Nanobody variants against ribosomal protein uL4

The surface this nanobody covers on large ribosomal subunit protein uL4 from Dinoroseobacter shibae takes in the N-terminal strand and the loop after it, a second short strand, and the ends of two helices with their adjoining loops. It mixes nonpolar side chains, charged groups and exposed backbone.

Target sequence: MKLDVIKLDGEAAGSVELDEALFGLEPRADILHRVVRWQRNKAQAGTHKVKTRSEVSYSTKKIYRQKGTGGARHGARSAPIFRKGGIYKGPTPRSHAHDLPKKFRKLGLKHALSAKAKAGELVVIDMATSEGKTATLAKQIKNLGWKRALVIDGAQVDAGFAKAAANIDTLDVLPSMGANVYDILKRDTLVLTKAGVEALEARLK

Starting nanobody sequence: QLQLVESGGGLVQAGGSMRLSCAASRNPYQYEVGWHRQAPGKQRELVAKIRLKSTDYADSVKGRFTISRDNTKNTVYLQMNSLKVEDTAVYYCAAWNPVSEETYWGQGTQVTVSS

A model of the two together, with the target as the first chain:
């Protein structure tokens, strides 16, 4: 499948062939939802560990005092404590159920790319470069009609572009290895550089 | 899923001007957007199309009609000058997605050119 390439000033810059295995899939909402849920759960895990440790310490002290004071009726019914207490090493919230297989993560990314392409929300630009001035870049993206955009570049992002984009709330930029389903679906417009297309195709083979 | 809404049609005298608007529900920049028209008893015909900055026109309207785009408003325009009675038709906006190869149509707007 073929897509036009543009410059940040809106001028035509040729075309690119998109691999149908990456951009031509019929998007599956169940696959996308599962990857997004995994990403969000993984991001929250650090805060969970801190809260859980504090809460467990307090609860454990209270429970031990009740048992030590003479086996009240509730003490014997503390079955959840027995399931989780000193015998059970504890379930690990980061078990295998929290980590998606690498093949499935790649499949999810292919579905996200295909969803953007089929919705007409995919743009390819020749280069994502800037002299670093936020006002200049902001005017360019406004003229292109990008409201909430994610730019995915090749192996590295241009330093001037990253500097200019940092102060634009509606624009984010990632190198190809940073591309992920959640950020792609969250933004209205997915923008790939030509280098980003090539790098994603190499990453997702 | 792309929705297109035409507006700006109506009655105009021959030699007059009129601008049609095609508002899209999403940014149509990657679509090929065209204006088509259908006169009574005739087949629907392409009038003008735009893809990025590239434009193309039917011979019957070349030099009189101009297609343009405002990406900030998700809108494609057809400026019609030097209107003739034979320009009387229902004008439809269409958008073609080059990836999915699907075409989306608006409901049309009536243009009537009186002598």

Residues are numbered sequentially along each chain, with no antibody numbering scheme. All structures and binding effects here are computed rather than measured.

In the starting design, CDR1 lies against target residues that include Ala119 to Glu121 and Leu144. CDR2 meets the target between Asp4 and Glu11, CDR3 reaches its Met1, Ala117 and Lys118, and the framework touches its Lys142 to Leu144. Each variant is built on the running best, which at first is the starting design.

Following Y31E and V99W, the nanobody is predicted to bind far more weakly. Binder Tyr31 ordinarily hydrogen-bonds to the backbone of target Ala119 and rests on Gly120, while binder Val99 sits against target Met1 and Ala117. The variant has no reliable pose. Either the new charge or the added bulk could be responsible, and neither substitution is kept.

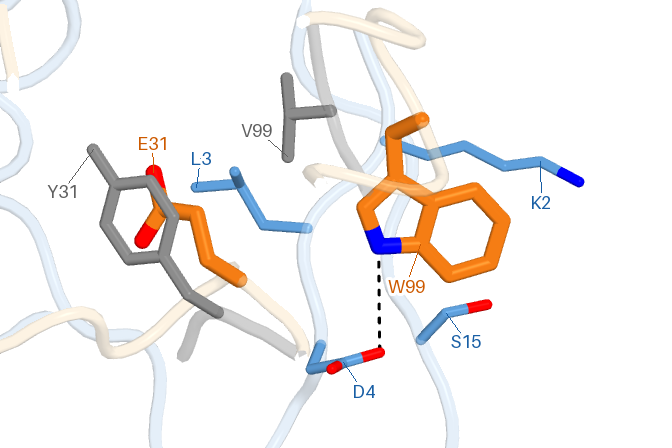
Y31E and V99W, with the old binder laid onto the new pose, old side chains in gray, new ones in orange, and target Lys2, Leu3, Asp4 and Ser15 in blue. These views use one predicted model apiece and draw its polar contacts as dashes; some don't hold up in repeat predictions, and the text doesn't count them.

For Q30I with K53S, the computed binding outlook is strongly negative. Binder Gln30 starts against target Leu3 and Val123, and binder Lys53 lies along target Gly10 and Glu11, forming a salt bridge with the latter. Serine cannot supply that charge, but with two changes and no dependable placement of the variant, the cause stays open. Both are dropped.

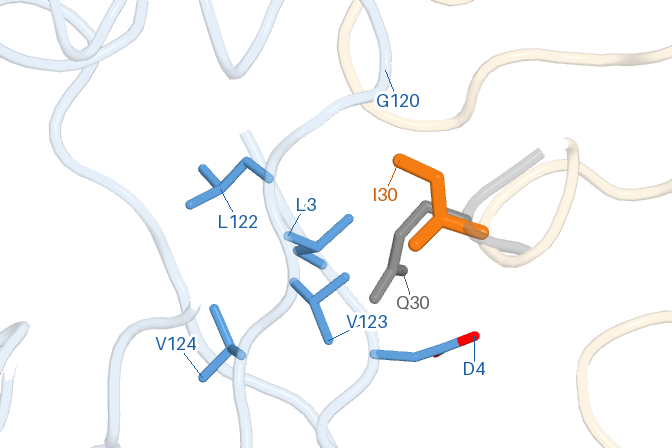
Q30I among target Leu3, Asp4, Gly120 and Leu122 to Val124.

The variant with K53G and E102D is modelled as binding far less strongly than the running best, and is set aside. It cannot be placed on the target with confidence. Binder Glu102 has no steady target contact to lose, so removal of the lysine that pairs with target Glu11 seems the likelier cause, although it is not isolated.

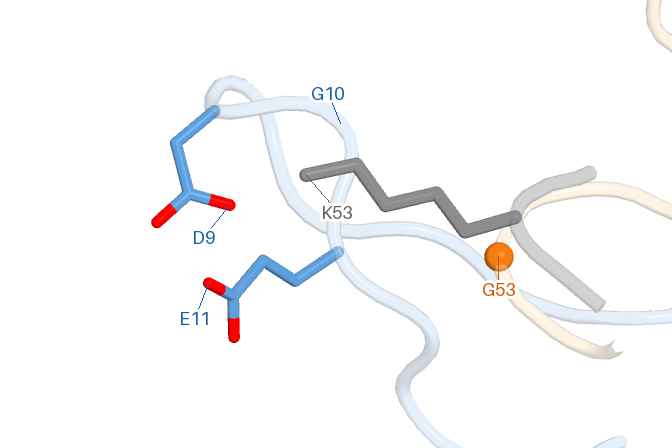
K53G beside target Asp9, Gly10 and Glu11.

N97K sends predicted affinity sharply down. Binder Asn97, in CDR3, hydrogen-bonds to the backbone of target Lys118, whereas the lysine variant finds no convincing pose. A long cationic side chain may be a poor replacement for a compact amide next to a target lysine. The starting design remains the running best.

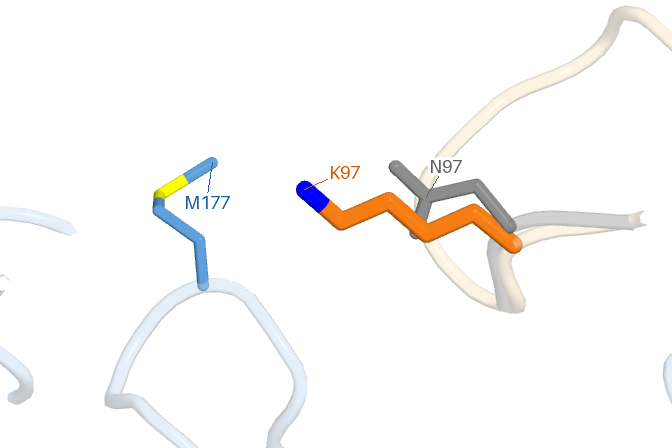
N97K and target Met177, with the old binder laid onto the new pose.

Following P98Q, the nanobody is expected to bind more strongly. Proline at this CDR3 position only grazes target Lys2 and Leu3. Glutamine lies against target Leu3 and Asp4 and hydrogen-bonds to both the backbone and the side chain of Asp4. The gain plausibly comes from offering this strand hydrogen-bond donors, which proline lacks. P98Q is carried forward.

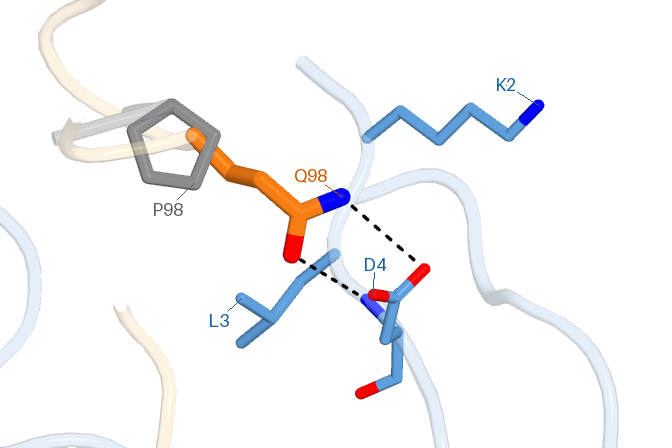
P98Q alongside target Lys2, Leu3 and Asp4.

The predicted outlook for R26H is roughly neutral. In CDR1, histidine stays against target Glu121 but trades the arginine's salt bridge for a hydrogen bond to the backbone of target Gly120. Elsewhere, hydrogen bonds appear from the backbone of binder Gln1, Leu2 and Ser25, while those from binder Asn27 to target Gly145 and binder Tyr31 to target Ala119 disappear. These changes may offset one another, and Arg26 stays.

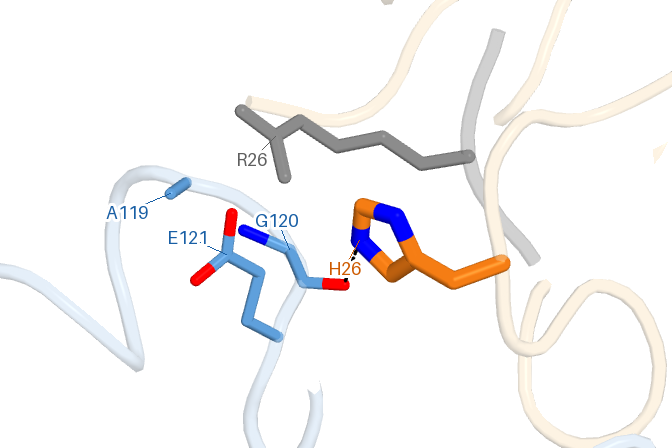
R26H near target Ala119, Gly120 and Glu121.

The R51K variant probably binds less strongly than the running best, though the prediction is uncertain. Both side chains form a salt bridge from CDR2 to target Asp4. With lysine, however, binder Gln98 loses its hydrogen bond to the Asp4 side chain and picks up contacts with target Lys2. Arginine may better support the shared hold on Asp4, and it is retained.

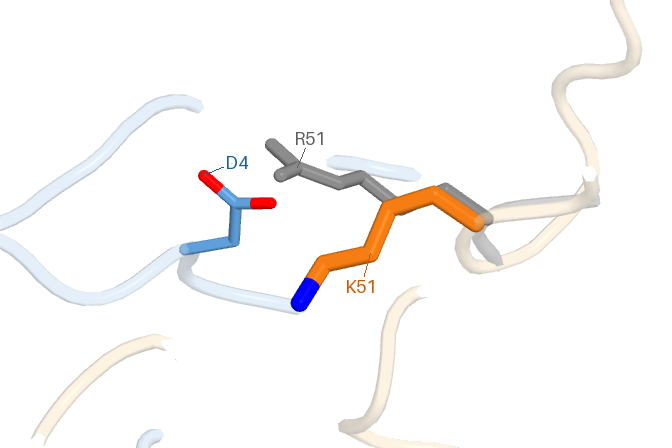
R51K next to target Asp4.

V99K brings computed affinity down. Binder Val99 nestles against target Met1, Leu3 and Ala117, but the lysine variant adopts a different pose, with the new side chain on target Met177 and Arg203. The original nonpolar patch presumably accommodates a charge poorly. Valine is kept.

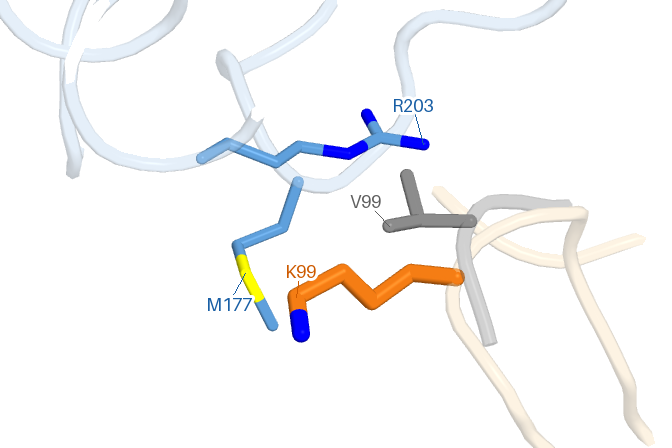
V99K with target Met177 and Arg203, the old binder laid onto the new pose.

Following Y29L and Q30I, predicted binding is far stronger. Binder Tyr29 touches target Ile6 and Leu144 and hydrogen-bonds to the backbone of Gly10, and leucine keeps only the Leu144 contact. At binder position 30, isoleucine retains glutamine's contact with target Val123 and adds Gly120. Compact aliphatic side chains may fit this largely nonpolar area better, but neither can take the credit alone. Since Q30I is tolerated here, K53S becomes the stronger suspect in the earlier pairing, although the backgrounds differ. Y29L and Q30I join P98Q in the running best.

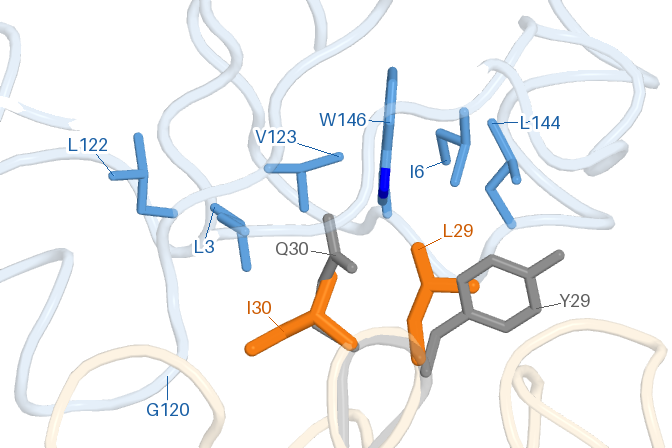
Y29L and Q30I amid target Leu3, Ile6, Gly120, Leu122, Val123, Leu144 and Trp146.

For K53Y, the modelled binding outlook is negative. Tyrosine still covers target Gly10 and Glu11 but cannot form the salt bridge, and CDR1 also loses contacts with target Ala119, Val123 and Leu144. Covering this acidic loop seems insufficient without a positive charge, so Lys53 stays.

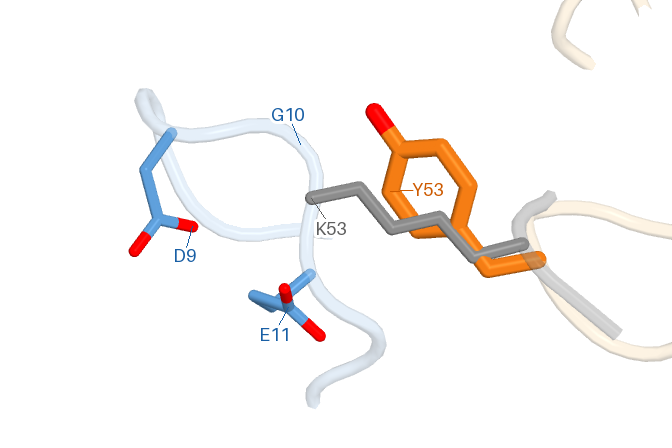
K53Y with target Asp9, Gly10 and Glu11.

The N27L variant is predicted to bind far less strongly than the running best. Binder Asn27, in CDR1, hydrogen-bonds to the backbone of target Leu144 and Gly145 at a helix end. Leucine is similar in size, but its side chain cannot make those bonds, which may explain why no trustworthy pose emerges. Asparagine is retained.

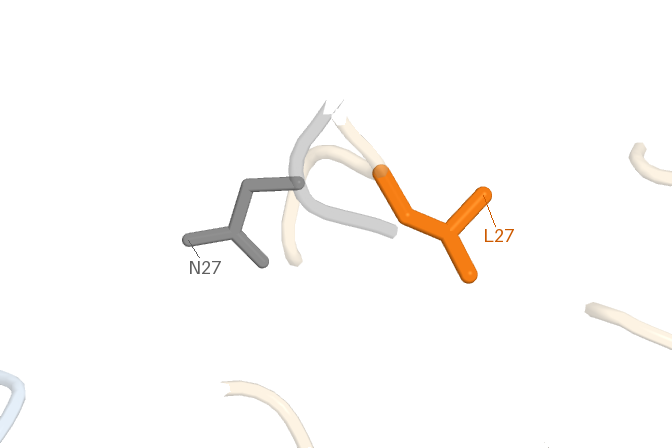
N27L, with the old binder laid onto the new pose and no target residue close enough to draw.

S100T nudges predicted affinity slightly up. Serine at this CDR3 position hardly reaches target Lys118, whereas threonine rests against it, perhaps through its extra methyl group. Binder Val99 meanwhile loses contact with target Leu3. S100T is carried forward.

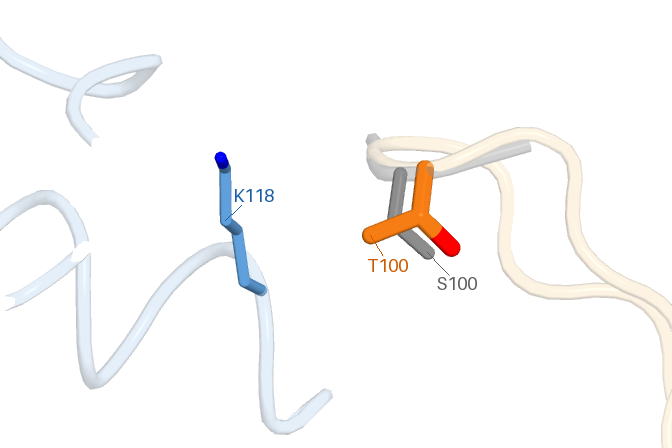
S100T beside target Lys118.

Following N97D, the nanobody is expected to bind about as strongly as before. Aspartate gives up the hydrogen bond to the backbone of target Lys118 and only brushes that residue. Binder Tyr31 loses its contacts too, while binder Leu29 and Val99 gain packing on target Ile6 and Leu3, respectively. The position 97 hydrogen bond thus looks dispensable, suggesting that N97K suffers from length or positive charge. Asn97 stays.

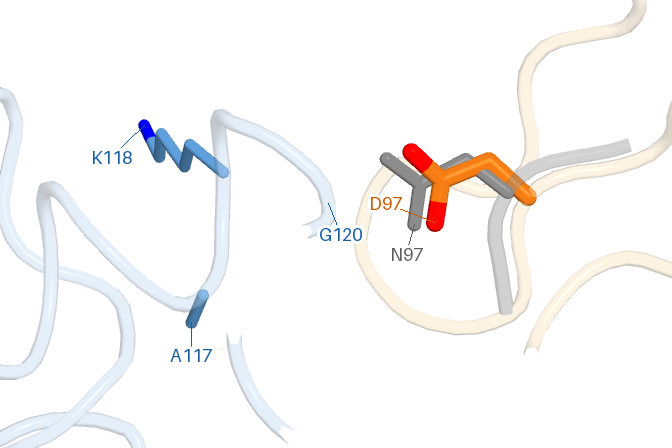
N97D near target Ala117, Lys118 and Gly120.

For L52H with K53D, the computed outlook is strongly negative. Binder Leu52 lies on target Asp4, Ile6 and Ala12, and histidine loses Ala12 while adding a hydrogen bond to Asp4. Binder Asp53 still touches target Glu11 but loses the salt bridge, the Gly10 contact and a hydrogen bond to the backbone of Asp9. Repulsion from this acidic loop is plausible, though the histidine may also contribute. Neither substitution is kept.

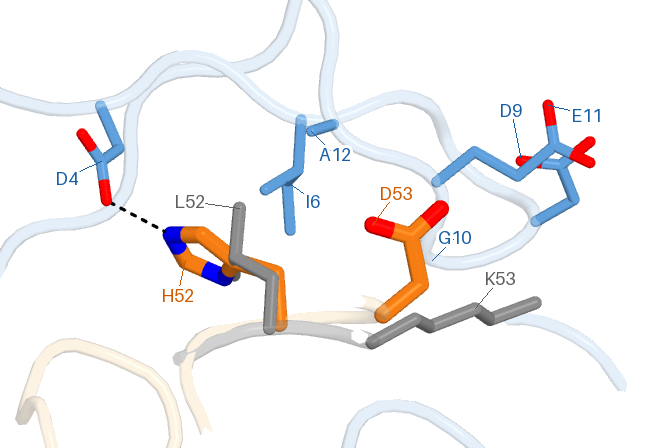
L52H and K53D with target Asp4, Ile6 and Asp9 to Ala12.

The best design overall carries Y29L, Q30I, P98Q and S100T. It has a confidently modelled interface and is predicted to bind far more strongly than the start.

Final sequence: QLQLVESGGGLVQAGGSMRLSCAASRNPLIYEVGWHRQAPGKQRELVAKIRLKSTDYADSVKGRFTISRDNTKNTVYLQMNSLKVEDTAVYYCAAWNQVTEETYWGQGTQVTVSS

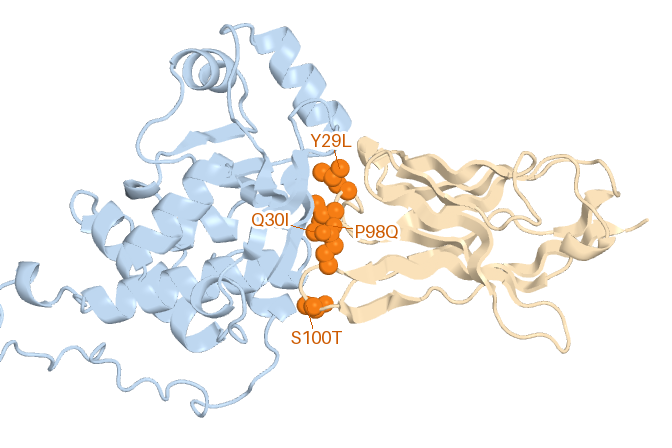
The whole final complex, with the target in pale blue, the binder in pale orange and the side chains from Y29L, Q30I, P98Q and S100T as orange spheres.

The predictions favor a nonpolar centre bordered by specific polar contacts. Binder Leu29 and Ile30 together suit target Leu3, Gly120, Val123 and Leu144, while binder Val99 suits target Met1 and Ala117. Amides are favored at binder position 27, for the target backbone at Leu144 and Gly145, and at 98, for target Asp4. The acidic N-terminal region is best met by binder Lys53 and probably Arg51, and threonine at 100 adds a little against target Lys118.

Binder position 26 tolerates histidine and 97 tolerates aspartate. Binder Tyr31 and Leu52 are reasonable to keep, though each is changed only as part of a pair. The predictions argue against leucine at 27, lysine at 97 or 99, and giving up the positive charge at 53, since every variant lacking it fares worse.